# Reshaping a minibinder against a bacterial coil-containing protein

The target was a bacterial protein known as Coil containing protein, and the sequence used here may represent just one domain of it.

Target sequence: MSEEVIKELEQRMAEIETLKSELWEQGQYDPMMEAEYWDCQIVIKQMKEGDQADVSDLEQKKHNGMIAAQQQIHKAAQEKK

The binding site was mostly helical, mixing hydrophobic side chains with charged ones, and also took in some loop residues. Facing it was a minibinder of 70 residues.

Starting binder sequence: QNFSSDDSAAQFARALERTEGDDDLERLYYHLYRAFDRADTEKKVRYLAVIRRLNDIALARGLFFAPLPQ

A model of the two together, with the target as the first chain:
């Protein structure tokens, strides 16, 4: 049962990677997909290691990914004529 | 069997289906993530399913929220 959930979360992470590549080719960036990607990893780790799992590195990656995507949105907006 | 409406993930899913405006969708996103951040692992799984649906809807509408948690 928990193994099925982990598999679904890993599938979603793969789907997000594909979506990010497609968006990037269109010059689009999505902080919401970055947050979801890392939240999938956080939940997988907590399922495997328990609620006390140290997810601070993953939370930092989530934050950094969202900020990077937001910065790209601002850069893309400046380039629009 | 009557289940109570205390299942917050189901409440968020119903709210998402009724959300029409972009501003309302963004507000729901922030509330959903606040609930997700405070939830235990089991609830996080259920909230994450709603987050997935919300992100898919936002993408289809061309919306890119800037989630800045408190």
């Amino acid at each position: 049962m928990s193994e099925e959930v982990i598999k679904e979360l890993e599938q979603r992470m793969a789907e997000i990677e594909t979506l990010k590549s497609e968006l990037w080719e269109q010059g689009q960036y999505d902080p919401m997909m970055e947050a979801e990607y890392w939240d999938c990893q956080i939940v997988i780790k907590q399922m495997k290691e328990g609620d006390q799992a140290d997810v601070s590195d993953l939370e930092q990656k989530k934050h950094n990914g969202m900020i990077a995507a937001q910065q790209q949105i601002h850069k893309a907006a400046q380039e629009k004529k | 069997q009557n289940f109570s409406s205390d299942d917050s993930a189901a409440q968020f899913a119903r709210a998402l289906e009724r959300t029409e405006g972009d501003d309302d969708l963004e507000r729901l996103y922030y509330h959903l993530y606040r609930a997700f951040d405070r939830a235990d692992t089991e609830k996080k799984v259920r909230y994450l399913a709603v987050i997935r649906r919300l992100n898919d809807i936002a993408l289809a509408r061309g919306l890119f929220f800037a989630p800045l948690p408190q």

All structures and changes in binding described here were predicted by computer; none was measured.

At the start, the binder's third helix supplied much of the interface. Its T41, K44 and L48 lay along the target stretch from D39 to D51, its R52 and D56 met target R12, and its N55 reached target M32 and E36. From the second helix, binder Y33 and F36 faced target D39, while the C-terminal loop rested near target D30, M66 and I73. Each step made substitutions in the binder and was compared with the best design so far.

## The third helix and its flanking loops

The first step, D7M + D40P, outperformed the starting design in silico, and both substitutions were carried forward. Loop position 7 had no lasting contact with the target as either residue. Binder D40, also in a loop, had grazed target D51, whereas proline made no consistent contact. Binder F64 also lost its packing against target Y29. Removing a negative charge near target D51, or stiffening the loop before the third helix, may have helped, but neither substitution was tested alone.

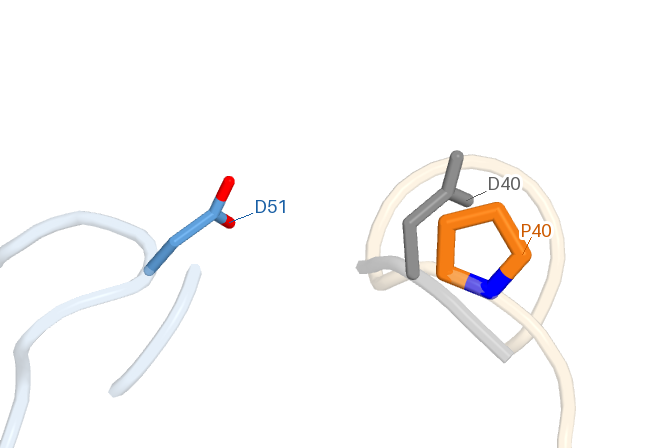
D40P near target D51, with the old side chain in gray, the new one in orange and the target residue in blue. In every panel, a dashed line is a polar contact in that particular model; only those that persist from model to model count as bonds in the text.

T41A + N55F scored far below the best design so far. Alanine kept the packing against target Q46 and M47 and a backbone hydrogen bond to target D51, but had no hydroxyl to offer. Further along the third helix, phenylalanine replaced a hydrogen bond to target E36 with packing against target M32, A35 and E36. Binder R52 gained a salt bridge to target E36, while binder D56 lost its own to target R12. The ring may have disturbed this charged neighborhood, although the alanine could also have contributed.

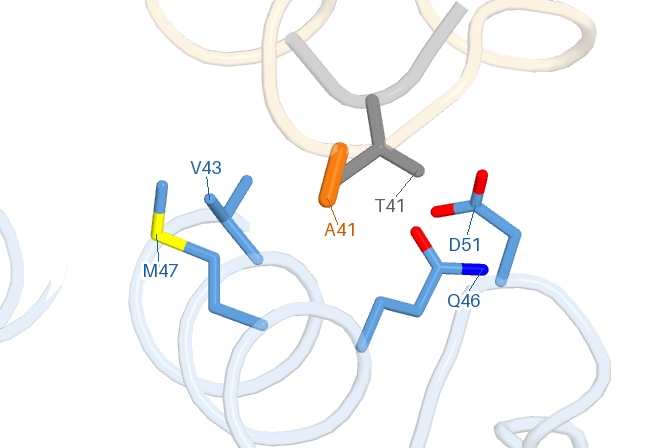
T41A with target V43, Q46, M47 and D51.

K44H, in the same helix, was predicted to be severely damaging. The lysine had lain against target V43, and the histidine variant could not be placed reliably on the target. Lysine can pack with the flexible hydrocarbon part of its side chain, a role that a shorter, rigid ring may fill poorly.

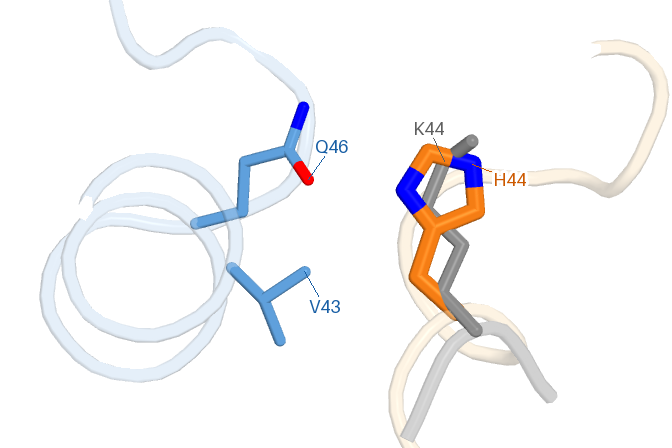
K44H with target V43 and Q46, the variant overlaid on the earlier design's pose.

L48Y + L63N underperformed by a wide margin in silico. Binder L48 had nestled against target D39, C40 and V43, while loop residue L63 only brushed target D30. No trustworthy binding arrangement emerged for the variant. A bulky, polar-tipped tyrosine in the middle of the interface seemed the likelier problem, though the pair left that unproven.

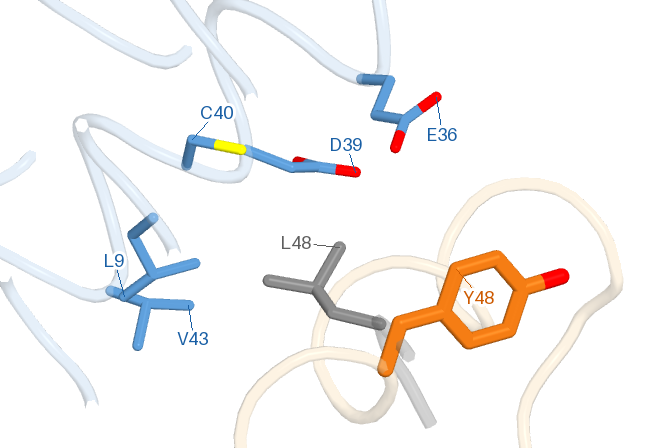
L48Y among target L9, E36, D39, C40 and V43.

## Around target M32 and D39

N55I + A66W was predicted to be tolerated, with no clear gain, and was not kept. Isoleucine exchanged the hydrogen bond to target E36 for packing against target M32 and E36. In the C-terminal loop, alanine had scarcely reached target M32, whereas tryptophan lay against target P31 and I73. New hydrogen bonds also joined binder Y33 to target K62 and the backbone of binder F65 to target D30. The added contacts did not amount to a better design.

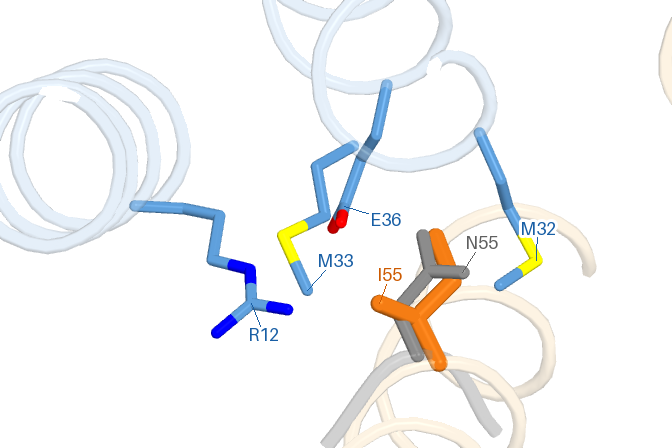
N55I with target R12, M32, M33 and E36.

Y33Q scored above the best design so far and was carried forward. On the second helix, tyrosine had packed against target M32 and D39 and hydrogen-bonded to the latter. Glutamine gave up the packing but formed hydrogen bonds to both target D39 and K62. Its amide can donate and accept at once, which plausibly suited this pair of opposite charges. Binder D37 also gained a salt bridge to target K62, despite approaching the like-charged target D39, and binder K44 picked up contact with target I42.

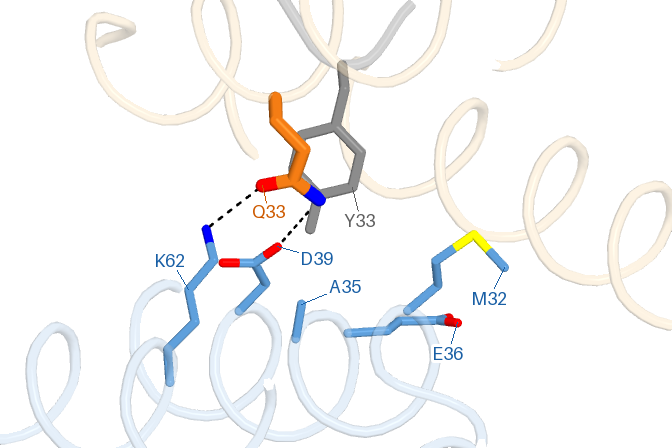
Y33Q with target M32, A35, E36, D39 and K62.

The next step, N55Y + Q70T, underperformed in silico. Binder N55 had hydrogen-bonded to target E36 and the backbone of target M32. Tyrosine instead packed against target M32, A35 and E36 and hydrogen-bonded to target D39. Among other changes, the salt bridge from binder D37 to target K62 disappeared, as did the contact of binder V45 with target V5. The binder's last residue touched target H63 as either glutamine or threonine, so suspicion fell mainly on the large ring at 55.

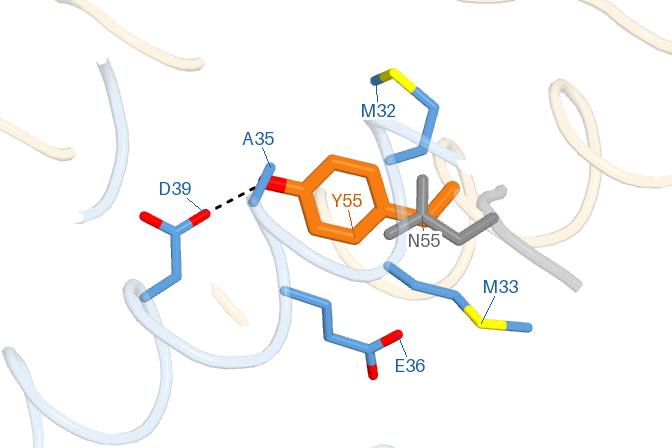
N55Y beside target M32, M33, A35, E36 and D39.

## The rim and the second helix

P40K scored about level with the best design so far, and proline stayed. Lysine packed against target D51, which proline had only skimmed in the current model, but no salt bridge appeared. This suggested that the loop needed neither proline's rigidity nor a positive charge in particular.

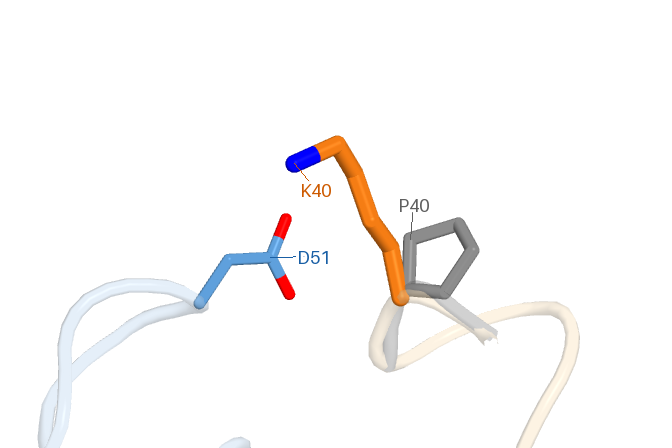
P40K next to target D51.

D56Y + A58W, late in the third helix, was predicted to be damaging. Tyrosine traded the salt bridge to target R12 for a hydrogen bond to target E15. Tryptophan retained alanine's contact with target M32 and added a hydrogen bond to target D30. The binder shifted, however, and its R52, F64 and F65 lost their respective contacts with target E15, D30 and M32. Making room for two large rings may have cost more than their new bonds returned.

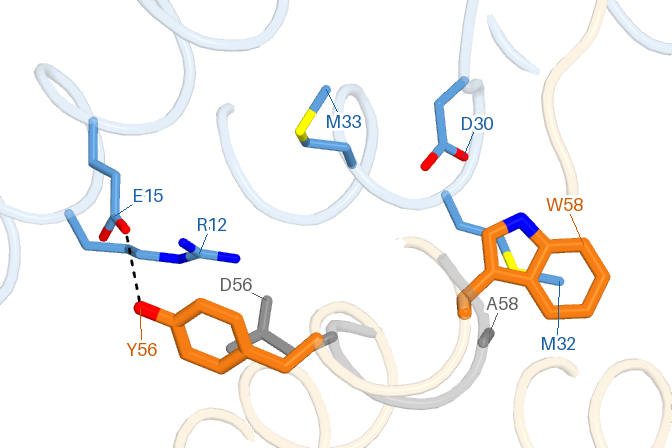
D56Y + A58W with target R12, E15, D30, M32 and M33.

With Q33R + F36V, the prediction was essentially unchanged, and neither substitution was adopted. Arginine replaced glutamine's hydrogen bonds with a salt bridge to target D39, but brought its positive charge close to target K62. Valine hardly reached target D39, where phenylalanine had covered both that residue and target V43. Packing was also redistributed along the third helix. Gains and losses may have cancelled, so the pair did not establish that either change was neutral alone.

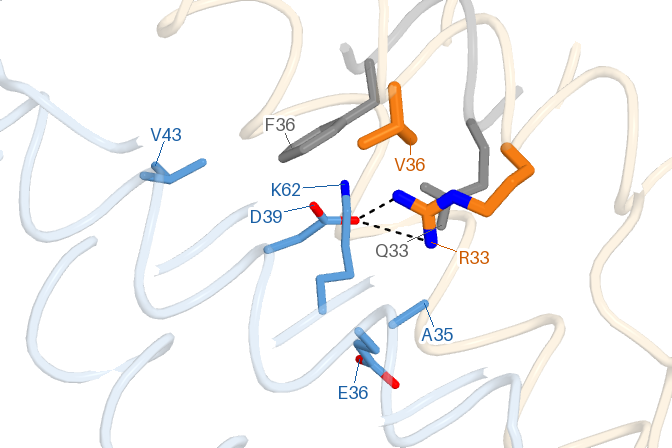
Q33R + F36V with target A35, E36, D39, V43 and K62.

## The face opposite target V43 and R12

L48M + R52L scored far below the best design so far. Methionine kept the contact with target D39 but lost those that leucine had made with target C40 and V43. At binder position 52, leucine packed against target R12 and E36. It removed a positive charge from beside target R12, but also the salt bridge to target E15. A poorer hydrophobic fit, the missing charge pair, or both could have accounted for the drop.

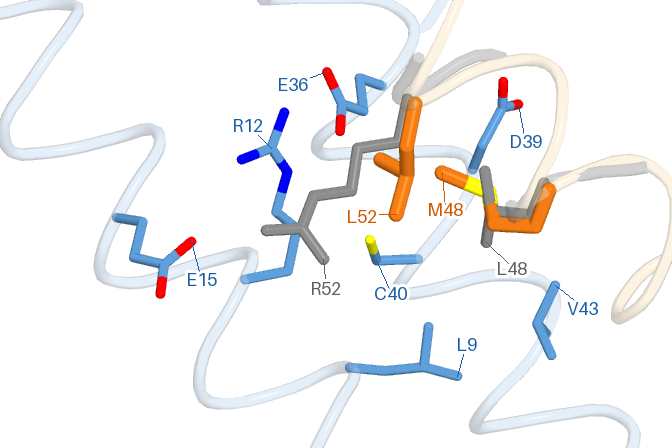
L48M + R52L with target L9, R12, E15, E36, D39, C40 and V43.

R52H + N55Y was predicted to be highly damaging. Histidine packed against target R12 and E36 and hydrogen-bonded to the latter, without reproducing arginine's salt bridge to target E15. Tyrosine lost asparagine's hydrogen bonds, this time bonding to target D30 and resting against target D30, M32 and M33. Binder L59 also came away from target L23. Each position had now changed in more than one unfavorable pair, which hinted at a preference for arginine at 52 and against rings at 55 without isolating either.

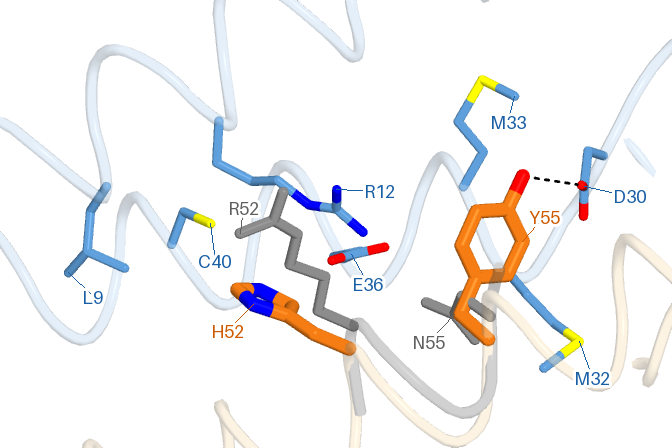
R52H + N55Y with target L9, R12, D30, M32, M33, E36 and C40.

K44H + F64Y underperformed heavily in silico. Binder K44 had stretched across target I42, V43 and Q46, and binder F64, in the C-terminal loop, had touched target D30 and I73. The variant's placement was too uncertain for new contacts to be read. Because K44H alone had been similarly harmful in an earlier design, it could have explained the result, leaving the effect of F64Y unknown.

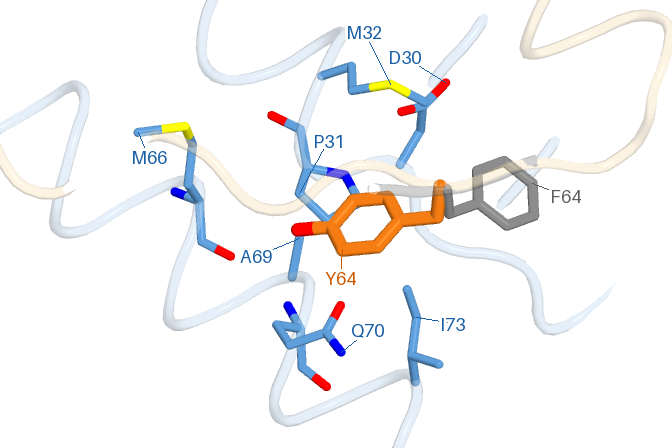
F64Y near target D30, P31, M32 and I73, the variant overlaid on the earlier design's pose.

K44G scored below the best design so far. Without a side chain, the position lost its packing against target I42, V43 and Q46. Binder I51, N55 and L59 gained contacts with target E36, M33 and L19, respectively, but these evidently did not compensate. The result supported a packing role for lysine, although glycine's tendency to destabilize helices may also have mattered.

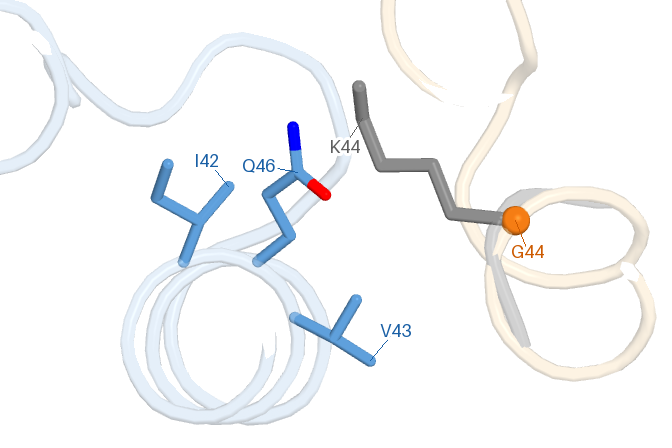
K44G opposite target I42, V43 and Q46.

## Outlying positions and polar contacts

Q11E made little difference in silico and was not retained. This position on the first helix had no persistent contact with the target before or after, consistent with an added charge too distant to affect the interface.

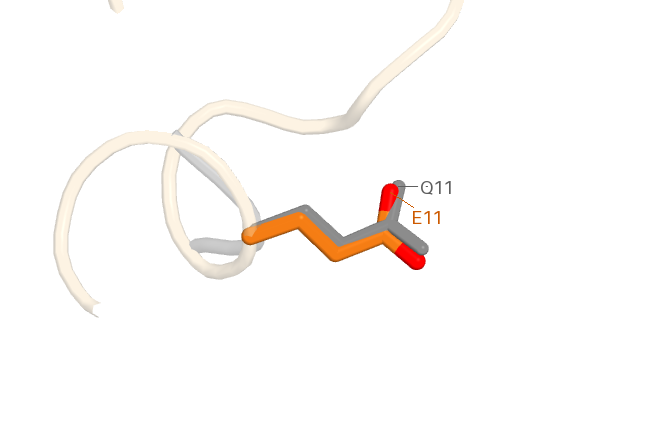
Q11E, with no target residue near enough to be drawn.

A66P was predicted to be advantageous and was carried forward. Alanine had made only glancing contact with target Q70, whereas proline packed against it. Binder F64 gained contacts with target L23 and Q28, and binder L59 with target L19, although the binder's own Q70 left target H63. Proline restricts the backbone, and placing one beside binder P67 may have held the C-terminal loop in a shape that fitted the target.

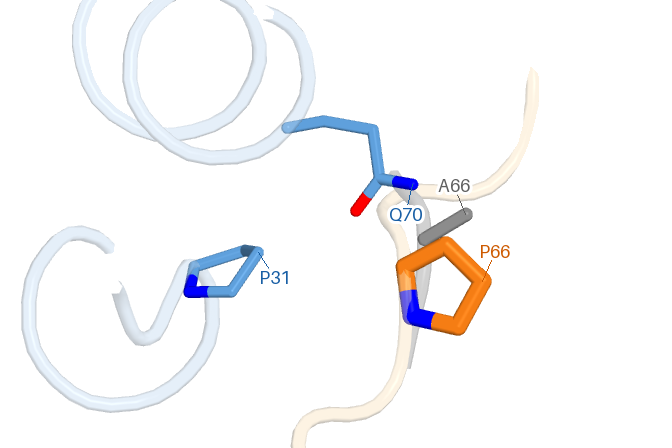
A66P with target P31 and Q70.

T41V scored on a par with the best design so far, so threonine remained. The similarly shaped valine preserved the packing against target Q46 and M47 and the backbone hydrogen bond to target D51. It lost the side-chain hydrogen bond to that aspartate and packed against it instead. The hydroxyl therefore appeared dispensable at the start of the third helix.

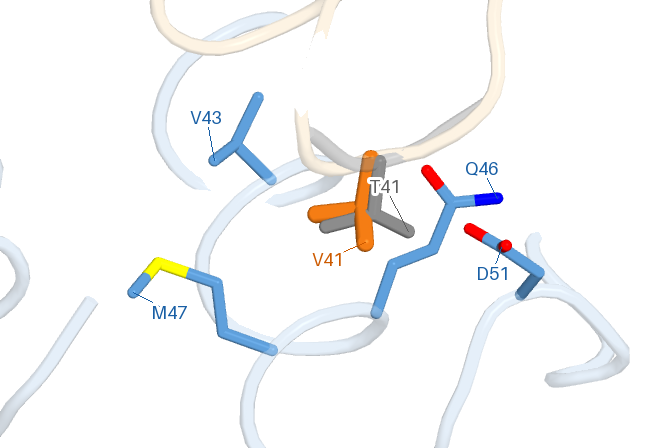
T41V with target V43, Q46, M47 and D51.

N55V was predicted to be tolerated but brought no improvement, and it was not kept. Valine maintained contact with target M32 while losing the hydrogen bonds to that residue's backbone and to target E36. Binder P67 also lost contact with target I67. Since those bonds could go at little cost, excess bulk became the more plausible reading of the earlier phenylalanine and tyrosine variants.

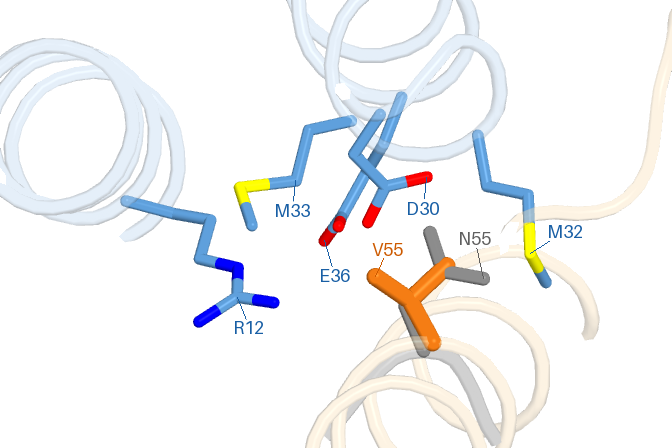
N55V with target R12, D30, M32, M33 and E36.

## The interface as a whole

The best design overall carried D7M + Y33Q + D40P + A66P. It scored far above the starting design, and its interface was predicted with confidence.

Final binder sequence: QNFSSDMSAAQFARALERTEGDDDLERLYYHLQRAFDRAPTEKKVRYLAVIRRLNDIALARGLFFPPLPQ

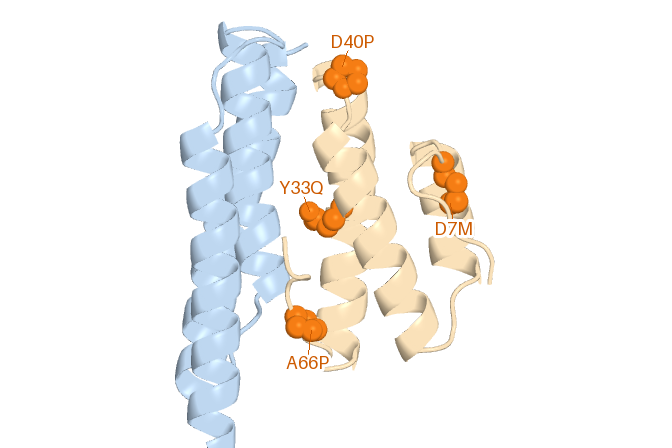
The whole final complex, with the target in pale blue, the binder in pale orange and the side chains that differ from the start as orange spheres.

The predictions favored a binder anchored by its third helix. That meant leucine at 48 against target L9, D39, C40 and V43, and a long lysine side chain at 44 across target I42, V43 and Q46. Binder R52 and D56 supplied opposite charges for target E15 and R12, though the evidence for 48, 52 and 56 came only from paired substitutions. Position 41 accepted threonine or valine, and position 55 a compact side chain, polar or hydrophobic.

Around that helix, the predictions favored glutamine at 33 to link target D39 and K62, and proline at 66 against target Q70, in a loop whose F64, F65 and P67 added hydrophobic packing. Proline and lysine served about equally at 40, near target D51. The clearest changes to avoid were histidine and glycine at 44. The paired steps also argued against replacing binder L48, giving up the salt bridges at 52 and 56, or crowding positions 55, 56 and 58 with aromatic rings.